Client: The target is methylated-DNA--protein-cysteine methyltransferase-related protein from Spirochaetales. The binder is a nanobody.
Target sequence: MTELTARIIEEIRAVPPGRVASYGEIARRAGNPRGARQVVRVLHSYSASCNLPWHRILGKDGKIRLPPGGGLEDQAALLSGEGIELKVSRNGEEIRVDMGRYGGITP
Starting binder sequence: QVQLVESGGGSVQPGGSLRLSCVVSGYTFSIYSVGWFRQVPGKGLEWVSGILTRRDNPYYADSVKGRFTISQDNAKNTVYLQMNSLKPEDTAMYYCAAFLVNGGTYTLKAYWGKGTQVTVSS

Predicted starting complex, target first:
């Protein structure tokens, strides 16, 4: 495990229940502000083995991008269980977290 | 008050079949989807299958595709999971979850049943 990967894991673990962070925020805090894609790869590779709170990490727009059957239900269930309010678009096609309300908790 | 009641669990030998049922009641919200999750003690929840109820559109985890079939009977407010060709790794507590939308606030919330045990062993 590289030093950067370890820092990314630490920053992901630092997001407490009931809060969220963007991929870019995690990357910035881990010392690689252009590394949002690396954060995604770390989540994919280490979430199960390291028991990471992967559900708390979203894009800046707060949209759940995982498809139905591809993790949407998992993420929605975990966030709802932590008291995070989920919004559904009027056409029913998008689910979002208010990143302003639930994000930005780590200075 | 929203209630979800699972049934149909039990013990079977490898290669056997079980049919799980989930009855959803007491809701005043619209249902976005209903799904099945499973959990082995000491491990996290694993999503198994779900159905977008309005579109009657089923989805499956890769680990169960071709073996499990999710379906619904809207007249009975019931979602079924037909589990065929069961393997020992399918042993888990199976939970039904309903994702409901409040039409006034467009807020989505998950509601859970108490679970039904499935055990696959010789």
């Amino acid at each position: 495990m590289t030093e950067l990967t370890a820092r990314i894991i630490e920053e992901i673990r630092a997001v407490p229940p009931g809060r969220v962070a963007s991929y870019g925020e995690i990357a910035r805090r881990a010392g690689n502000p252009r590394g949002a894609r690396q954060v995604v790869r770390v989540l994919h590779s280490y979430s199960a083995s390291c028991n990471l709170p992967w559900h708390r990490i979203l894009g800046k727009d707060g949209k759940i991008r995982l498809p139905p059957g591809g993790g949407l239900e998992d993420q929605a269930a975990l966030l709802s269980g932590e008291g995070i309010e989920l919004k559904v678009s009027r056409n029913g096609e998008e689910i979002r977290v208010d990143m302003g309300r639930y994000g930005g908790i780590t200075p | 008050q929203v209630q979800l009641v699972e049934s149909g669990g039990g013990s079977v030998q490898p290669g056997g079949s079980l049919r799980l049922s989930c009855v959803v009641s007491g809701y005043t919200f619209s249902i976005y989807s209903v799904g099945w999750f499973r959990q082995v003690p000491g491990k996290g929840l694993e999503w198994v299958s779900g159905i977008l109820t309005r579109r009657d559109n089923p989805y499956y985890a890769d680990s169960v595709k071709g073996r499990f079939t999710i379906s619904q009977d809207n007249a009975k407010n019931t979602v079924y999971l037909q589990m065929n060709s069961l393997k020992p790794e399918d042993t888990a507590m199976y939970y039904c979850a309903a994702f409901l939308v409040n039409g006034g606030t467009y807020t989505l919330k998950a509601y859970w049943g108490k679970g039904t045990q499935v055990t696959v062993s010789s």
Where do the two meet, and how is binding judged?

Consultant: Every structure and every ranking here is computed, not measured: binding is judged from predicted complexes and how their interfaces score. Numbers run sequentially along each chain, not by an antibody scheme.

The modelled site has three parts. On the target's helix, Glu73, Asp74, Ala76 and Ala77 meet the binder's Phe99 and its framework residues Phe37, Trp47 and Trp112, while Ser80 takes a hydrogen bond with the backbone of Ala110. On the target's strand, Leu86 and Val88 pair backbone to backbone with the binder's Leu108 and Tyr106, and Lys87 bonds with the backbone of Thr105. In the loops, Pro68 and Gly69 lie against the binder's Leu52 and Tyr59, Ile95 against Tyr32, Glu85 against Thr107 and Arg90 against Tyr106.

Client: The first step pairs arginine 54 to serine in CDR2 with threonine 107 to serine in CDR3. Rank it against the parent sequence: which is predicted to bind more strongly?

Consultant: Neither; they are predicted to be about equivalent, so the parent sequence stays. Position 54 has no steady target contact before or after. Ser107 still touches the target's Glu85 and adds a hydrogen bond to it. Small contacts come and go elsewhere, including the loss of Phe99 against Glu73, which may offset that gain.

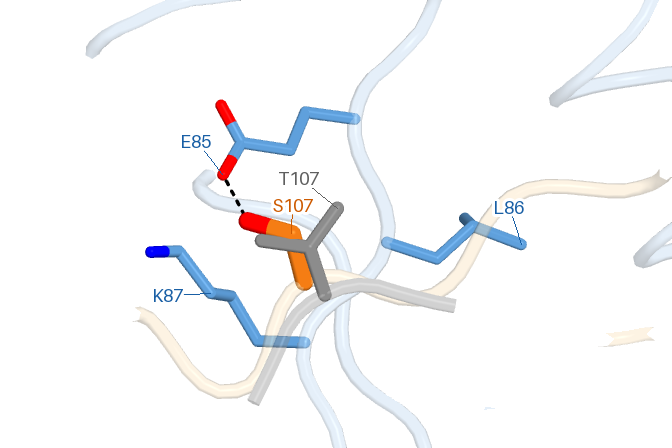
Threonine 107 to serine beside the target's Glu85, Leu86 and Lys87, with the old side chain gray, the new one orange and the target blue. Throughout, dashed lines are the polar contacts of just the one model drawn; some don't hold up in repeat predictions, and the text doesn't count them.

Client: The next step changes two CDR3 residues facing the helix: phenylalanine 99 to histidine and alanine 110 to serine. Does the binder become less sticky toward the target?

Consultant: Yes, it is predicted to be less sticky, and the parent sequence stands. Phe99 lies against the target's Glu73, Ala76 and Ala77, and the backbone of Ala110 bonds with Ser80. With both mutations the model finds no dependable placement, so there are no new contacts to read, and the loss can't be assigned to either one.

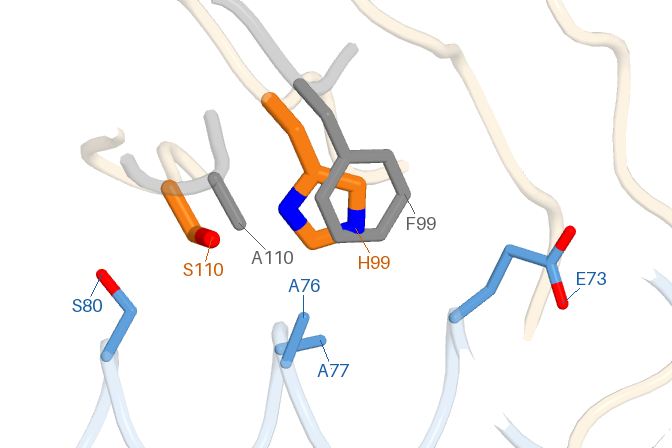
Phenylalanine 99 to histidine and alanine 110 to serine, near the target's Glu73, Ala76, Ala77 and Ser80.

Client: Now tyrosine 106 to isoleucine with lysine 109 to tyrosine, both in CDR3. What is the effect on affinity?

Consultant: Predicted affinity decreases, and the parent sequence is kept. Tyr106 pairs with the target's Val88 through the backbone and rests its side chain on Arg90; Lys109 has only a marginal contact with Ser80. The double mutant's pose is unreliable. The contacts don't say which mutation is responsible.

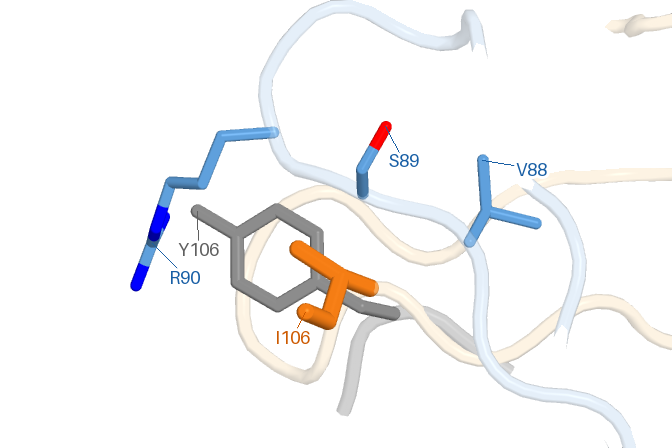
Tyrosine 106 to isoleucine, near the target's Val88, Ser89 and Arg90.

Client: Next, threonine 105 to isoleucine together with tyrosine 106 to histidine. Is binding increased, decreased or unchanged?

Consultant: Decreased, by prediction; the parent sequence remains. Thr105 offers its backbone to the target's Lys87, next to the pairing of Tyr106 with Val88. Neither contact can be read in the new model, which is not trustworthy. Two neighbours change at once, so the cause stays open.

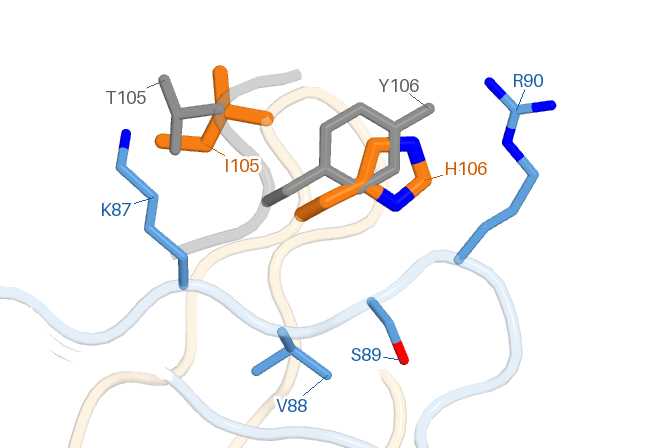
Threonine 105 to isoleucine and tyrosine 106 to histidine, near the target's Lys87, Val88, Ser89 and Arg90.

Client: This step is a single mutation, phenylalanine 99 to asparagine. Which is predicted to bind more strongly, the variant or the parent sequence?

Consultant: The variant is predicted to be stronger, so Asn99 is carried forward. Phe99 only makes nonpolar contact with the helix. The side chain of Asn99 instead hydrogen-bonds to the backbone of the target's Glu73, something phenylalanine cannot do, which probably helps. Tyr59 also gains a hydrogen bond to Glu73, and Trp112 one to the backbone of Ala77, while Tyr32 loses Ile95, Trp47 loses Gly69 and Tyr59 loses Pro68.

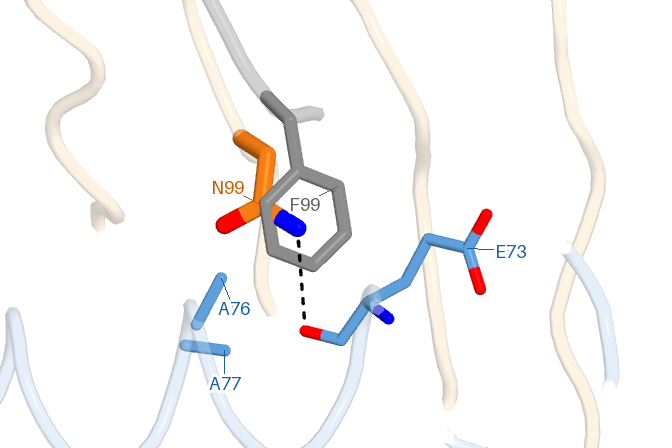
Phenylalanine 99 to asparagine, near the target's Glu73, Ala76 and Ala77.

Client: With Asn99 in place, the next step takes tyrosine 59 to methionine in CDR2 and tyrosine 106 to leucine in CDR3. Is the binder less sticky now?

Consultant: Yes, far less sticky by prediction, and the Asn99 parent sequence stays. Tyr59 had been touching the target's Gly69 and hydrogen-bonding to Glu73. In the new model the binder sits differently: Met59 meets His55, and Leu106 meets Glu73 instead of Val88 and Arg90. Methionine cannot replace tyrosine's hydrogen bond, which may matter, but this step doesn't separate the two mutations.

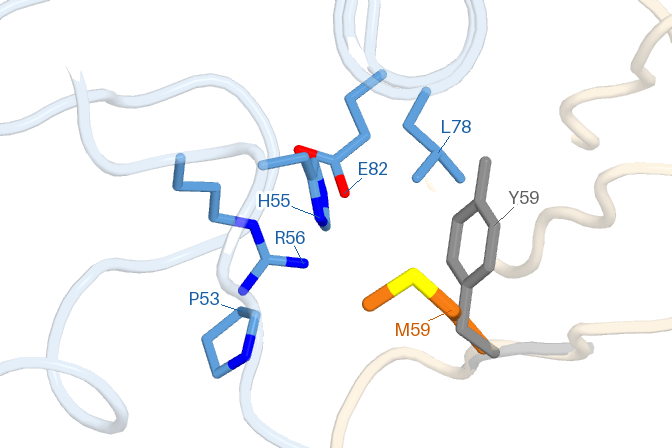
Tyrosine 59 to methionine, with the old binder laid onto the new pose, near the target's Pro53, His55, Arg56, Leu78 and Glu82.

Client: Tyrosine 59 to methionine comes again, this time with alanine 110 to valine. How does affinity change?

Consultant: Predicted affinity falls sharply, and the parent sequence is unchanged. Ala110 touches the target's Ala77 and bonds through its backbone to Ser80, while Tyr59 holds Gly69 and Glu73. No believable arrangement emerges for the double mutant. Methionine 59 is now in two poor variants, but each has a second mutation.

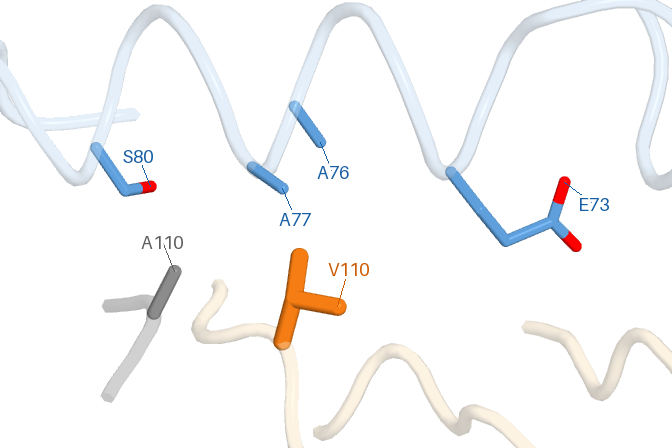
Alanine 110 to valine, near the target's Glu73, Ala76, Ala77 and Ser80.

Client: Next, asparagine 99 to tyrosine, again with alanine 110 to valine. Increased, decreased or unchanged?

Consultant: Increased, and by a large predicted margin; Tyr99 and Val110 join the parent sequence. Tyr99 keeps the side-chain hydrogen bond to the backbone of the target's Glu73 and also covers Glu73 and Ala76. Val110 keeps its backbone bond to Ser80 and now touches both Ala77 and Ser80. Tyrosine plausibly suits this spot because it is both aromatic and polar, though the two gains can't be separated. Valine 110 is evidently tolerated here, which shifts suspicion for the previous step toward methionine 59.

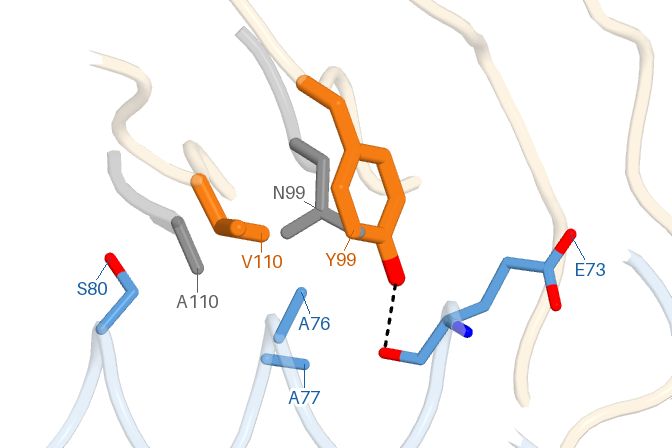
Asparagine 99 to tyrosine and alanine 110 to valine, near the target's Glu73, Ala76, Ala77 and Ser80.

Client: From that new parent sequence, tyrosine 59 goes to phenylalanine and leucine 108 to tryptophan. Which is predicted to bind more strongly?

Consultant: The parent sequence, by a wide predicted margin. Its Tyr59 lies on the target's Pro68 and Gly69, and its Leu108 pairs with Leu86 through the backbone while its side chain meets Leu86, Val88 and Ile95. The variant has no convincing pose. Tryptophan is much bulkier than leucine and may not fit among those residues, but phenylalanine 59 isn't cleared either.

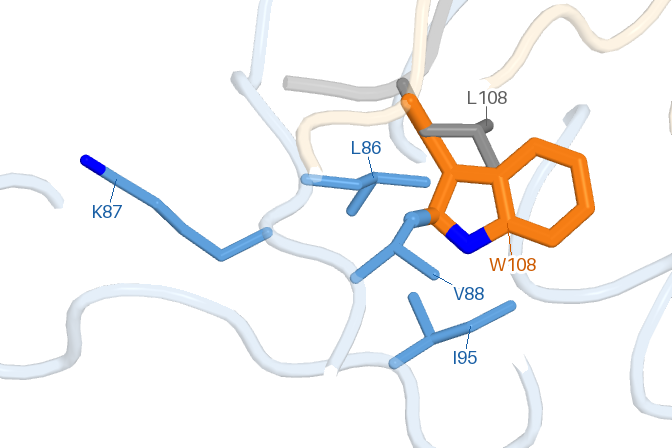
Leucine 108 to tryptophan, near the target's Leu86, Lys87, Val88 and Ile95.

Client: Now tyrosine 106 to leucine on its own. Does the binder become less sticky?

Consultant: No, it is predicted to be about equally sticky, so the parent sequence keeps Tyr106. Leu106 preserves both the backbone pairing with the target's Val88 and the side-chain contact with Arg90. The aromatic ring and hydroxyl seem to add little here.

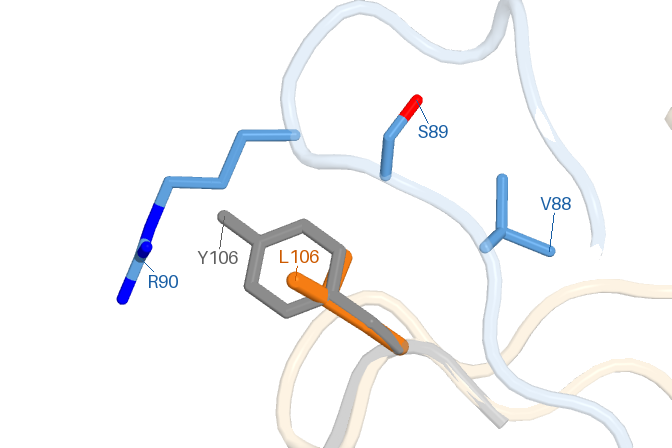
Tyrosine 106 to leucine, near the target's Val88, Ser89 and Arg90.

Client: The same leucine 106 is next combined with tyrosine 99 to glutamate. What happens to affinity?

Consultant: Predicted affinity drops heavily, and the parent sequence stays. Tyr99 both bonds to and covers the target's Glu73; with glutamate there, the modelled complex loses its definition. Leucine 106 alone is neutral, so glutamate 99 is the likely culprit. Placing a negative charge by Glu73 in place of an aromatic ring is a plausible reason.

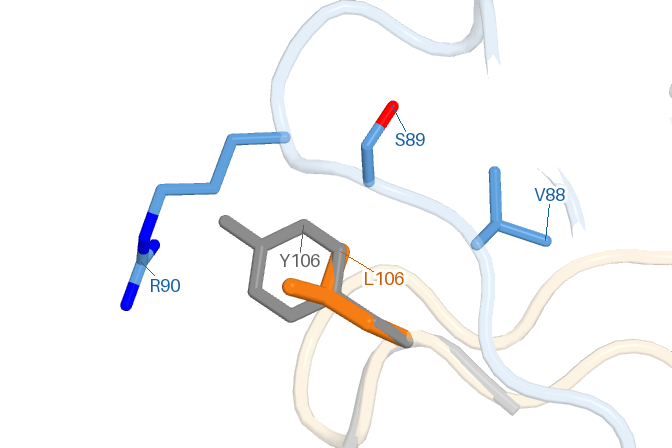
Tyrosine 106 to leucine, near the target's Val88, Ser89 and Arg90.

Client: Next, tyrosine 59 to histidine with tyrosine 106 to phenylalanine. Increased, decreased or unchanged?

Consultant: Unchanged, or nearly so, by prediction; the parent sequence stays. His59 still rests on the target's Pro68 and Gly69, and Phe106 keeps both the backbone pairing with Val88 and the contact with Arg90. Both replacements are aromatic, which may be why the contacts survive.

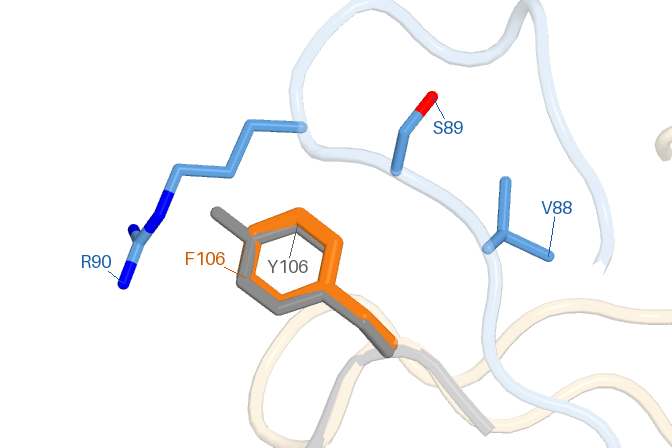
Tyrosine 106 to phenylalanine, near the target's Val88, Ser89 and Arg90.

Client: Then tyrosine 106 to tryptophan with valine 110 to arginine. Which ranks higher, this or the parent sequence?

Consultant: The parent sequence, which is predicted to bind far more strongly. Trp106 keeps the pairing with the target's Val88 and touches Ser89 as well as Arg90. Arg110, however, retains only a glancing contact with Ser80, losing Val110's backbone bond and its hold on Ala77, and the binder shifts. A long, charged side chain probably suits this tight spot poorly, though tryptophan may contribute.

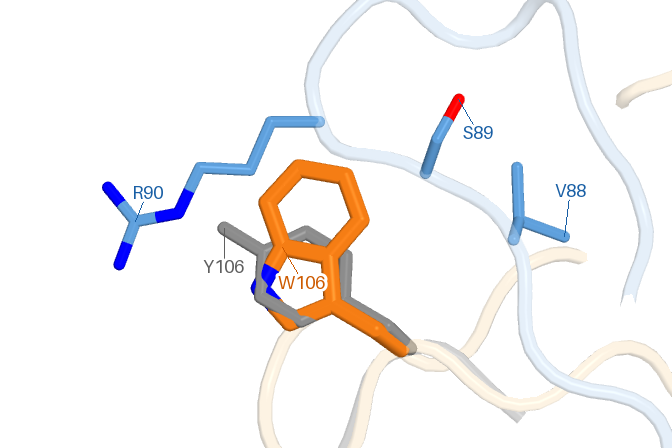
Tyrosine 106 to tryptophan, near the target's Val88, Ser89 and Arg90.

Client: A single mutation now: tyrosine 59 to glutamate. Less sticky?

Consultant: Yes, much less sticky by prediction, and the parent sequence holds. Yet Glu59 still touches the target's Pro68 and Gly69, just as Tyr59 does, so the listed contacts don't explain the drop. Swapping a neutral aromatic ring for a negative charge is the obvious chemical difference, but that is only a guess at the cause.

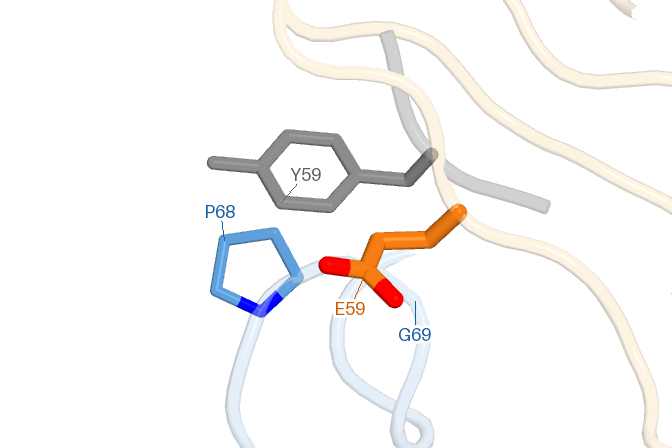
Tyrosine 59 to glutamate, near the target's Pro68 and Gly69.

Client: Next, serine 33 to glutamate in CDR1, with tyrosine 106 to leucine. What is the effect on affinity?

Consultant: Predicted affinity increases, and Glu33 and Leu106 enter the parent sequence. Ser33 has no steady contact, whereas Glu33 reaches the target's Glu73. Leu106 keeps its contacts with Val88 and Arg90 and is neutral alone, so the gain probably comes from Glu33. That is surprising, since two like charges end up close together, and the contacts don't resolve it.

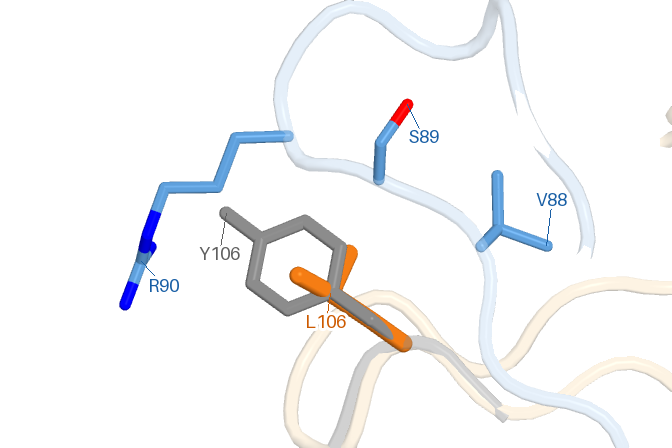
Tyrosine 106 to leucine, near the target's Val88, Ser89 and Arg90.

Client: Now leucine 52 to alanine in CDR2 with valine 101 to isoleucine in CDR3. How would you classify the effect?

Consultant: Essentially unchanged, by prediction, so the parent sequence stays. Ala52 is too short to keep Leu52's contact with the target's Pro68, while Ile101 still meets Val88. Either the Pro68 contact matters little, or isoleucine compensates; the pair can't tell us.

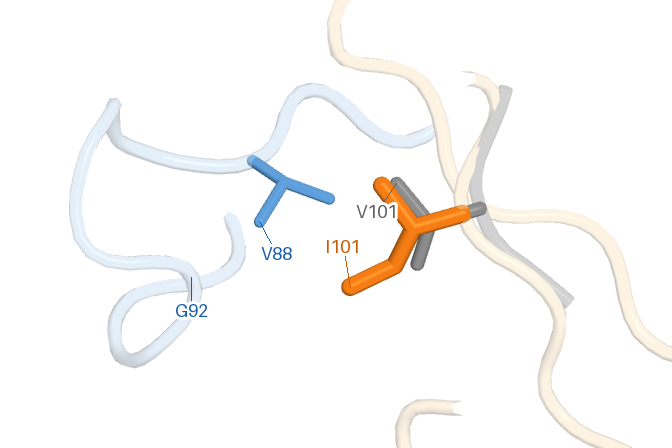
Valine 101 to isoleucine, near the target's Val88 and Gly92.

Client: And tyrosine 32 to phenylalanine in CDR1 with leucine 108 to glycine in CDR3. Which is predicted to bind more strongly?

Consultant: The parent sequence, by far. Leu108 supplies backbone pairing with the target's Leu86 and side-chain contact with Leu86, Val88 and Ile95. Gly108 has no steady contact, Phe32 loses Ile95, and the binder adopts another pose. Glycine has no side chain to bury, a likely factor, but the two mutations aren't separated.

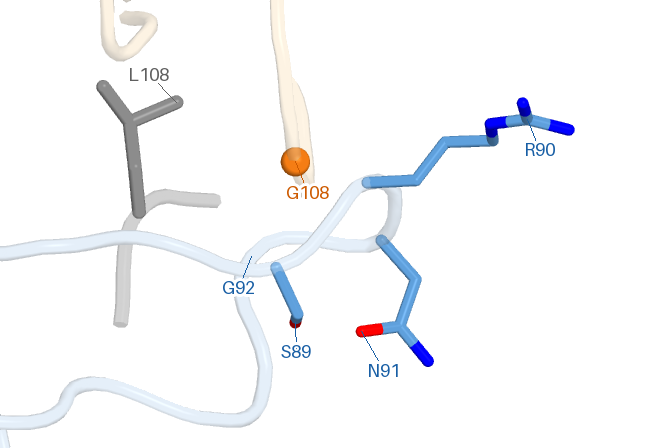
Leucine 108 to glycine, with the old binder laid onto the new pose, near the target's Ser89, Arg90, Asn91 and Gly92.

Client: So which design comes out on top overall?

Consultant: The parent sequence from the glutamate 33 step, predicted to be far better than the start. It carries Glu33, Tyr99, Leu106 and Val110.
Final binder sequence: QVQLVESGGGSVQPGGSLRLSCVVSGYTFSIYEVGWFRQVPGKGLEWVSGILTRRDNPYYADSVKGRFTISQDNAKNTVYLQMNSLKPEDTAMYYCAAYLVNGGTLTLKVYWGKGTQVTVSS

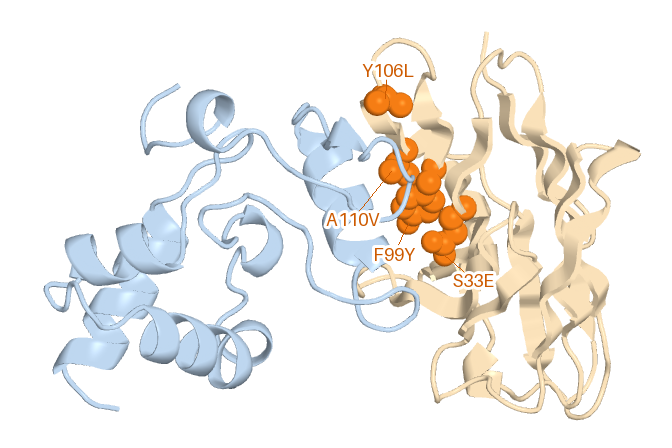
The whole final complex, with the target pale blue, the binder pale orange and the side chains that differ from the start as orange spheres.

Client: What does this target want from a binder?

Consultant: Against the helix, the predictions favor tyrosine at 99, which offers both a ring and a hydrogen bond to the backbone of Glu73. Asparagine beats phenylalanine there, and glutamate looks worth avoiding. At 110 they favor a small residue, alanine or valine, that keeps the backbone bond to Ser80; arginine is a poor prospect.

Along the strand, keep leucine at 108, since tryptophan and glycine both appear in failed pairs. Position 106 mainly needs its backbone pairing with Val88: tyrosine and leucine are interchangeable, and phenylalanine seems acceptable. Isoleucine and histidine there remain doubtful, as each failed alongside another mutation.

By Pro68 and Gly69, keep tyrosine at 59. Histidine looks tolerable, glutamate is clearly disfavored, and methionine is suspect. Glutamate at 33 probably helps, but don't read that as a general welcome for negative charge near Glu73. Positions 52 and 101 look forgiving, at least when changed together. Phe37, Trp47 and Trp112 also line the site, but no mutation tests them, so the cautious choice is to leave them alone.